Nanobody design against a Mesorhizobium nucleotidyltransferase domain-containing protein

The site on this target mixed leucines and aromatic rings with aspartates, an arginine and small polar residues, spread over helices, strands and loops. The chemical problem was to cover the greasy patches without leaving the polar groups between them unpartnered.

Target sequence: MFPPMHVPPAMRLRVPAEIKPLIDEIRVRLNPDSIWLFGSRARGDHRPDSDWDILVALPDDSEADLLDPLIGWSIQHDVGIPATILSTTSSALAASWDSRNTIAYDIARNGRRLDV

Starting nanobody: QVQLQESGGGLVMTGGSLRLSCAVSGRGFDIYIVAWFRQAPGKEREFVSGMLWPSGTPYSADSVKDRFTISRDKTKNTVYLQMNSLKPEDTAVYYCAASGNGTLLNINDPKGYAYWGQGTQVTVSS

Predicted starting complex, target first:
């Protein structure tokens, strides 16, 4: 399994037009190292009304208050695109990449890194 | 304040089924995961199954993924654990827990959960 910093091209995905405003706002407010799509939309087994599951990996030196889940909630609310936006650090994502029963493990196997 | 109330535990024969419920009440802006943990006598509390609260994306421990299914009813703010093909090894107190903050990467770590129910006993007899 490739580490999160060196994913193969097949794991990468151009930002879907449907969520571009959401991703643009994430970039502005959070200045991430990487953005990941996961859940049913990444697997392709979603319903049309399924939420978007997004993990945002922040630089390790980011202010701790940027990890507050209220920020992700505010972004989706302000943009008007229903989504679960979770934040972690790049090192925490890497540390959990092969740990079973974690979101990172799911992303490593079924997720897509969005090209930003 | 978030409050969690489990129900649906009881005594069942090996091979039987139970459905546990966890009603979530209170302000939920900071609830991102609702999960089930269990604790058998003399053992540490262990992750059973969980889900992202808003989207319904499920995760289950390998030991139960073929037998247990987590689901939710958005209108009732309730998470369910359907437990099929029960074994004596499933005997435990089952706890509903909800994340209150931070990293969701360690969904299996009880330390990441701020809110806990009181537990419901599940006993599987031979």
């Amino acid at each position: 399994m490739f580490p999160p910093m060196h994913v193969p091209p097949a794991m990468r995905l151009r930002v879907p037009a449907e969520i571009k405003p959401l991703i643009d706002e994430i970039r502005v407010r959070l200045n991430p190292d990487s953005i990941w799509l996961f859940g049913s939309r990444a697997r392709g087994d979603h319903r049309p009304d399924s939420d978007w599951d997004i993990l945002v990996a922040l630089p390790d030196d980011s202010e701790a208050d940027l990890l507050d889940p209220l920020i992700g909630w505010s972004i989706q609310h302000d943009v008007g695109i229903p989504a679960t936006i979770l934040s972690t650090t790049s090192s925490a994502l890497a540390a959990s990449w092969d740990s079973r029963n974690t979101i990172a493990y799911d992303i490593a196997r079924n997720g897509r890194r969005l090209d930003v | 304040q978030v409050q969690l109330q489990e129900s649906g535990g009881g005594l069942v024969m090996t091979g039987g089924s139970l459905r546990l419920s966890c009603a979530v009440s209170g302000r939920g802006f900071d609830i991102y995961i609702v999960a089930w943990f269990r604790q058998a006598p003399g053992k540490e509390r262990e992750f059973v199954s969980g889900m992202l609260w808003p989207s319904g994306t499920p995760y289950s421990a390998d030991s139960v993924k073929d037998r247990f299914t987590i689901s939710r009813d958005k209108t009732k703010n309730t998470v369910y654990l359907q437990m099929n093909s029960l074994k004596p090894e499933d005997t435990a107190v089952y706890y509903c827990a909800a994340s209150g903050n931070g990293t969701l990467l360690n969904i299996n770590d009880p330390k990441g959960y701020a809110y806990w129910g009181q537990g419901t006993q599940v006993t599987v007899s031979s």

All structures were models, and every statement about binding is a prediction drawn from them rather than a measurement. Residues are numbered sequentially along each chain, without an antibody scheme. Edits always refer to the binder, and each mutant was built on and compared with the template, the best design at that point.

Mutant 1. L52F enlarged a CDR2 leucine that rested against target Phe38. The prediction was a loss in affinity. No reliable binding arrangement emerged, perhaps because the ring needed more room than the site offered.

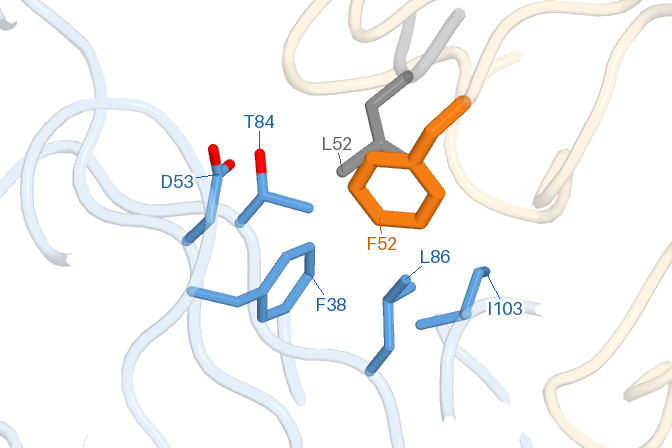
L52F near target Phe38, Asp53 and Leu86, with the old side chain gray, the new one orange and target residues blue. In every panel, a dashed line is a polar contact in that particular model; some don't hold up in repeat predictions, and the text doesn't count them.

Mutant 2. L52D put a carboxylate in place of the same leucine beside target Phe38. This variant was predicted to bind less strongly than the template. Its placement was also uncertain; a negative charge probably suited neither that ring nor nearby target Asp53.

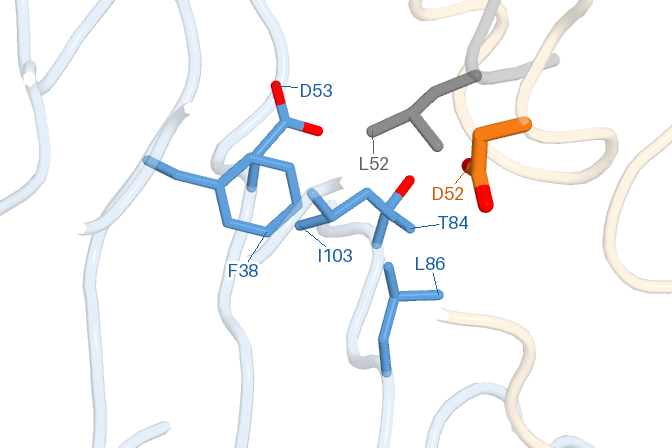
L52D near target Phe38, Asp53 and Ile103.

Mutant 3. I107L moved the branch point of a CDR3 side chain that only grazed target Asn101 and Thr102. The sequence bound more tightly in the model and became the template. Leu107 lay against target Asn101, and their backbones hydrogen-bonded. Binder Phe29 and Pro54 reached target Leu70 and Thr84, respectively, although hydrogen bonds to target Ser96 and Arg100 disappeared. Leucine may have let the loop settle more comfortably.

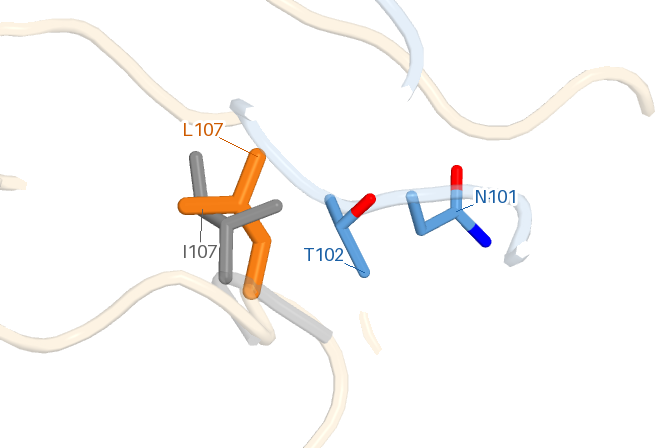
I107L beside target Asn101 and Thr102.

Mutant 4. P54A removed a CDR2 proline ring that leaned on target Thr84. The computed result was weaker binding. Alanine only brushed target Asp51 and Thr84, while binder Thr103 left target Leu67 and binder Leu105 met target Ile103. These shifts did not clearly explain the loss.

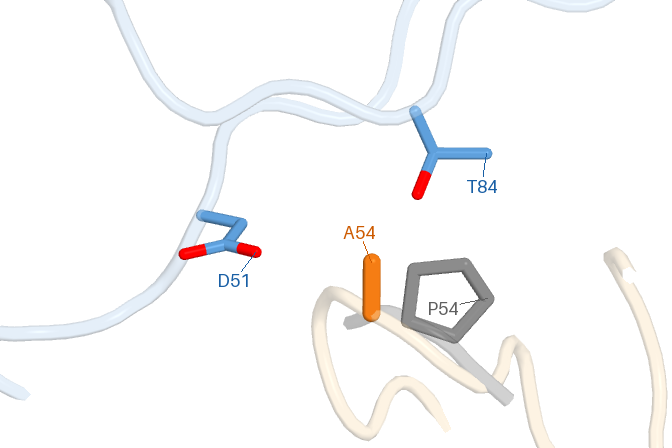
P54A beside target Asp51 and Thr84.

Mutant 5. L104V, N106Y and L107F altered CDR3, where Leu104 skimmed target Ile103, Asn106 touched target Thr102, and Leu107 held target Asn101. The variant seemed, by prediction, to bind less strongly. Val104 stayed peripheral, Tyr106 added target Ser96, and Phe107 added target Thr102 but lacked the backbone hydrogen bond. That loss may have mattered, though no edit was isolated.

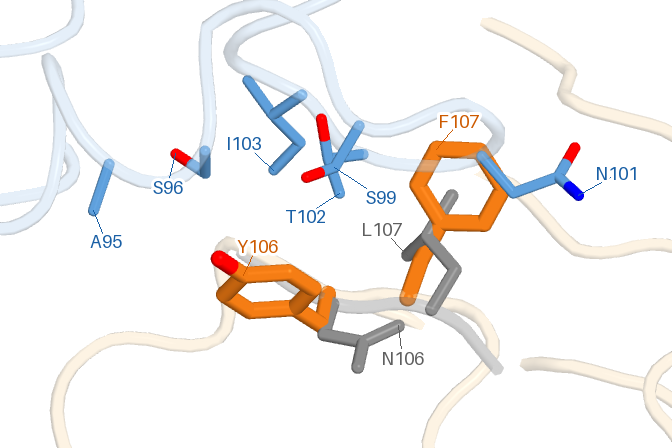
N106Y and L107F near target Ser96, Asn101 and Thr102.

Mutant 6. N101R lengthened a CDR3 residue that had no lasting contact with the target. Modelled binding was about as tight as before, and the template stayed. Arginine found no steady partner either, and a new hydrogen bond from binder Thr103 to the backbone of target Ser87 brought no evident benefit.

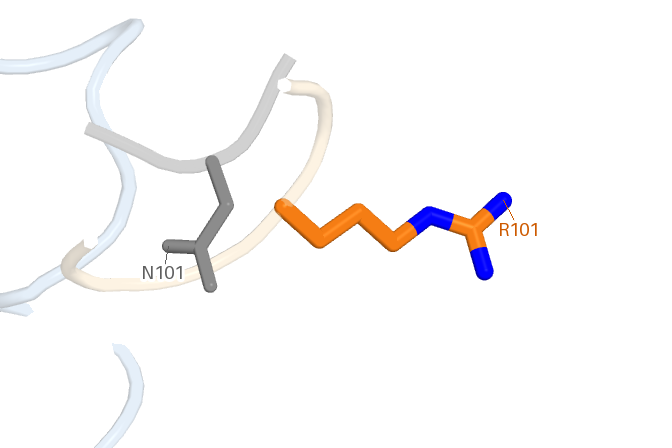
N101R, with no target residue close enough to be drawn.

Mutant 7. L52V, L105M and L107V replaced leucines touching target Phe38, Thr88 and Asn101, respectively; Leu105 and Leu107 also made backbone hydrogen bonds to the target. The prediction was a large loss in affinity. The complex could not be modelled reliably, so reshaping these anchors was a plausible cause, but their shares were unknown.

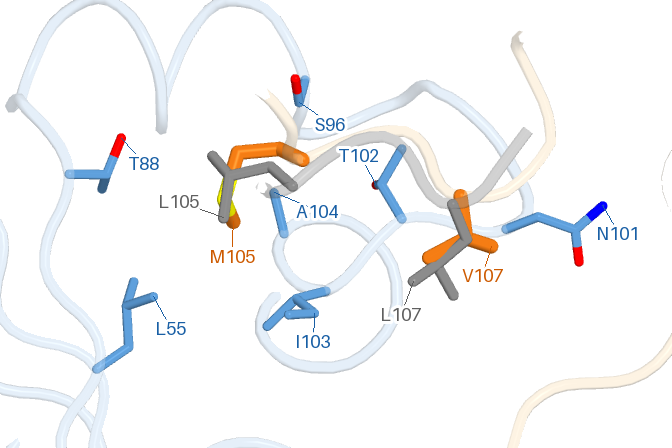
L105M and L107V near target Thr88, Asn101 and Ile103.

Mutant 8. N108Y replaced a CDR3 amide that touched and hydrogen-bonded to target Asn101. This variant was expected to bind less strongly. Tyrosine kept the contact without the hydrogen bond, and binder Thr103 and Leu107 lost packing against target Leu67 and Asn101. The ring was probably too bulky to serve as a polar partner there.

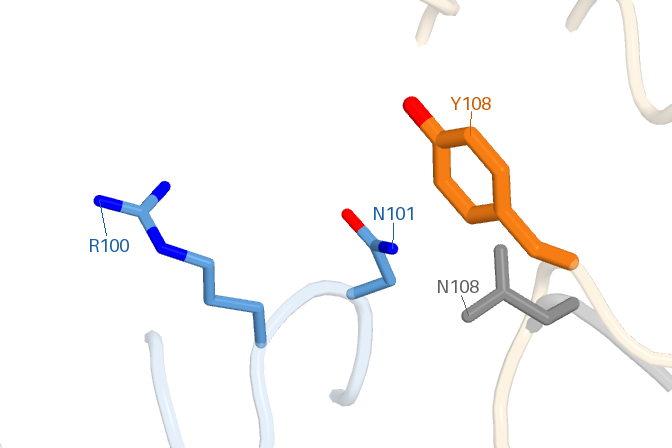
N108Y beside target Arg100 and Asn101.

Mutant 9. S55Y and N106L changed a CDR2 serine hydrogen-bonded to target Asp53 and a CDR3 asparagine touching target Thr102. Computed binding was far looser. No dependable arrangement was found; tyrosine may have crowded the aspartate, but either edit could have been responsible.

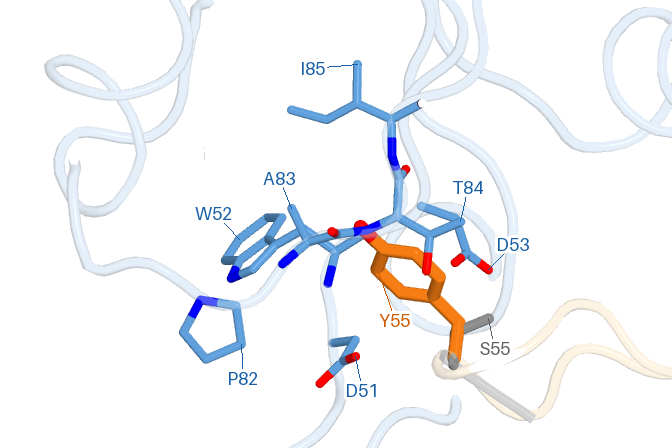
S55Y laid onto the template's pose, near target Asp51, Asp53 and Thr84.

Mutant 10. N108D gave a negative charge to the residue that touched and hydrogen-bonded to target Asn101. The prediction was a gain in affinity, and this became the template. Aspartate kept both interactions, while binder Phe29 left target Leu70. The contacts did not explain the gain, although attraction to nearby target Arg100 was possible.

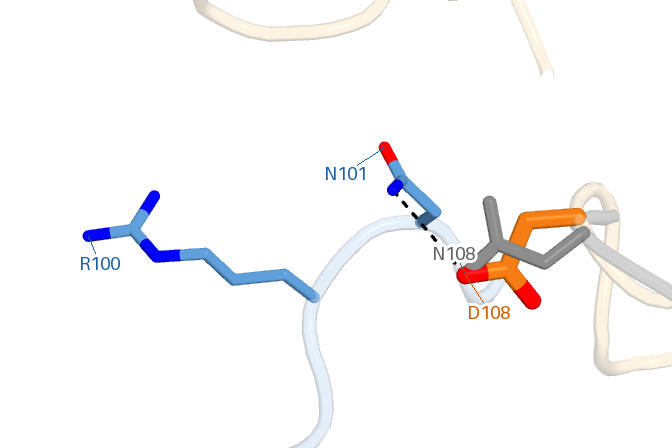
N108D beside target Arg100 and Asn101.

Mutant 11. L105F enlarged the CDR3 leucine that sat against target Thr88 and Ala92 and shared a backbone hydrogen bond with target Ile103. The variant was predicted to bind much less strongly. The ring touched target Leu55, Thr88, Leu93, Ile103 and Ala104, but the hydrogen bond was gone. Its bulk probably pushed the backbones out of alignment, at a cost the extra packing could not repay.

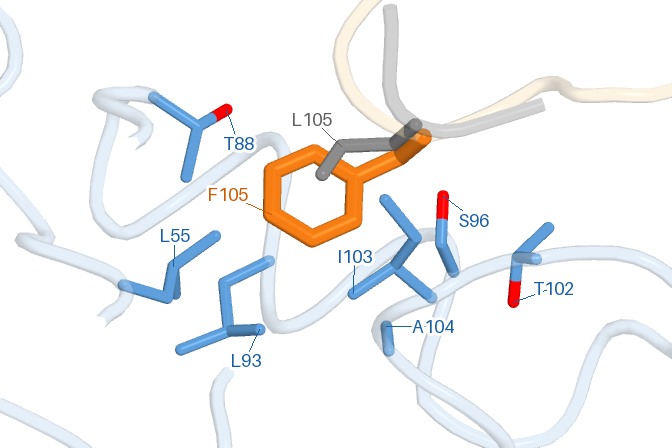
L105F among target Leu55, Thr88, Leu93 and Ile103.

Mutant 12. Y59M replaced a CDR2 tyrosine that touched and hydrogen-bonded to target Asp106. The sequence bound far more loosely in the model. Methionine touched target Ile103 and Asp106 but had no hydroxyl to offer the carboxylate, which likely outweighed new packing by binder Phe29 and Leu52.

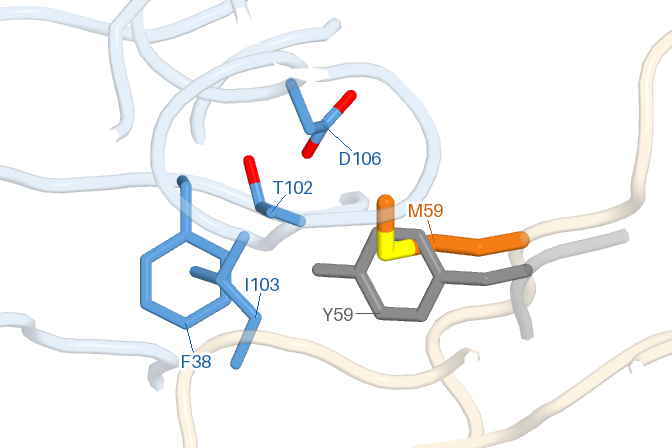
Y59M near target Phe38, Ile103 and Asp106.

Mutant 13. T57R, Y59E and T103Q changed the hydrogen-bond partners of target Asp53 and Asp106, plus a CDR3 threonine touching target Leu67. The computed result was a steep drop in affinity. The binder had no convincing placement. Glutamate may have repelled target Asp106, though the edits could not be separated.

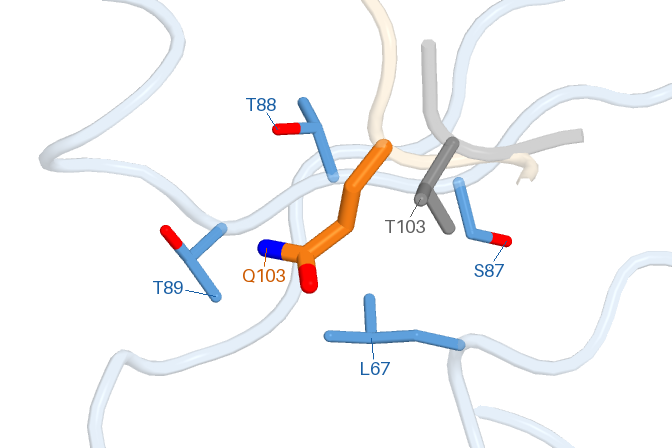
T103Q near target Leu67, Ser87 and Thr88.

Mutant 14. P54W, S55Y and L105Y put aromatics where proline grazed target Asp51 and Thr84, serine bonded to target Asp53, and leucine held target Thr88, Ala92 and Ile103. This variant was expected to bind far less strongly. Modelling gave no trustworthy complex, plausibly because the rings together overfilled the site.

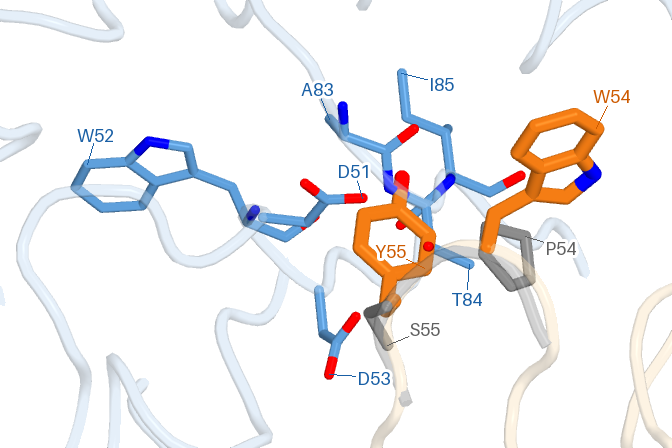
S55Y and P54W laid onto the template's pose, near target Asp51, Asp53 and Thr84.

Mutant 15. P54M and S55T enlarged the proline skimming target Asp51 and Thr84 and the serine bonded to target Asp53. Modelled binding was much looser. Methionine made only glancing contacts, while threonine kept the hydrogen bond and pressed against both aspartates. Binder Asp108 lost its hydrogen bond to target Asn101, suggesting that added bulk in CDR2 had shifted the binder.

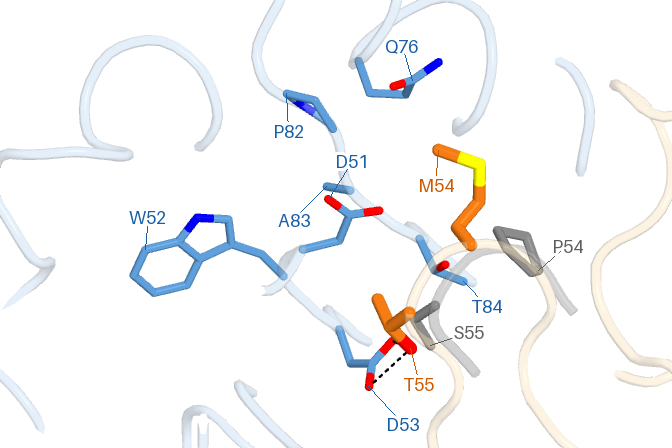
S55T and P54M near target Asp51, Asp53, Gln76 and Thr84.

Mutant 16. Y32F and N101R paired a CDR1 edit with another try at the unengaged CDR3 position. Tyr32 had touched target Pro69, Thr84 and Leu86 and hydrogen-bonded to the Pro69 backbone. The prediction was a gain in affinity, and both edits were carried forward. Phe32 contacted target Pro69, Trp73 and Leu86, Arg101 formed a salt bridge with target Asp68, and binder Phe29 regained target Leu70. Since N101R alone had changed little, losing the hydroxyl may have reseated CDR1 and brought the arginine within reach.

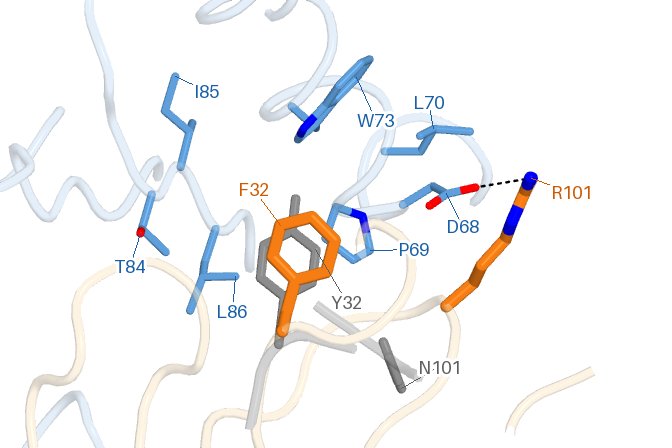
Y32F and N101R near target Asp68, Pro69, Trp73 and Leu86.

Mutant 17. T57N and L107I changed a threonine bonded to target Asp53 and reverted the leucine against target Asn101. The variant was predicted to bind much less strongly. Asn57 bonded to target Arg43 and Asp106 instead, while Ile107 kept its backbone bond but leaned toward target Ile103. Binder contacts with target Trp73 and Thr84 vanished, as did the hydrogen bond from binder Asp108, suggesting a wider shift that either edit might have caused.

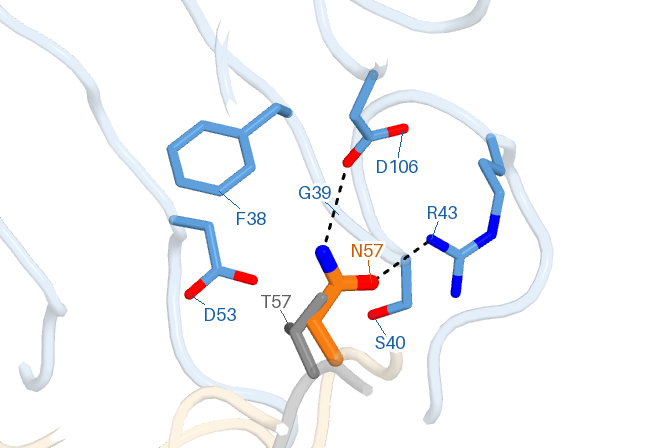
T57N near target Arg43, Asp53 and Asp106.

Mutant 18. P54G, P58A and K111A trimmed the proline resting on target Thr84 and two residues without steady target contacts. The sequence bound more tightly in the model and became the template. Gly54 only brushed target Asp51 and Thr84, neither alanine engaged, and binder Phe32 left target Leu86. The contacts did not explain the gain; a freer CDR2 backbone was one possibility.

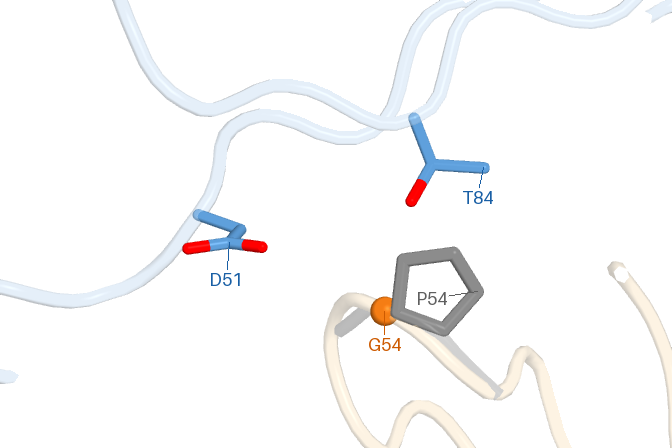
P54G beside target Asp51 and Thr84.

Mutant 18 was the best design overall, carrying Y32F, P54G, P58A, N101R, I107L, N108D and K111A. It had a confidently modelled interface and was predicted to bind far better than the start.

Final nanobody: QVQLQESGGGLVMTGGSLRLSCAVSGRGFDIFIVAWFRQAPGKEREFVSGMLWGSGTAYSADSVKDRFTISRDKTKNTVYLQMNSLKPEDTAVYYCAASGRGTLLNLDDPAGYAYWGQGTQVTVSS

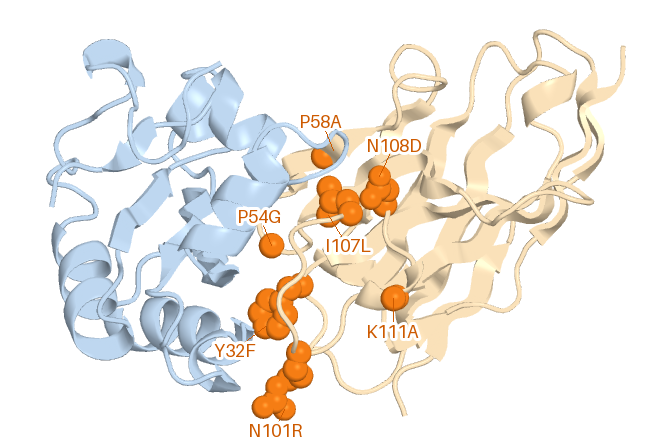
The final complex, with the target pale blue, the binder pale orange and side chains that differ from the start as orange spheres.

For this target, the predictions favored well-fitted nonpolar side chains surrounded by specific polar partners. Binder Leu52 suited target Phe38, while binder Leu105 and Leu107 supported backbone hydrogen bonds to target Ile103 and Asn101. Binder Phe29 and Phe32 covered target Leu70 and Trp73. The acidic residues were best served by hydroxyls, with binder Ser55 and Thr57 at target Asp53 and binder Tyr59 at target Asp106. Binder Asp62 paired with target Arg100, aspartate was preferred at binder position 108, and binder Arg101 reached target Asp68 once Phe32 was present.

The predictions disfavored aromatic rings at binder positions 52, 105 and 108, a negative charge at 52, and replacing Tyr59 with methionine. Added bulk at 54 and 55 also fared poorly, though it was tested only in combinations. Extra packing was generally a poor trade when it cost an established hydrogen bond in CDR2 or CDR3.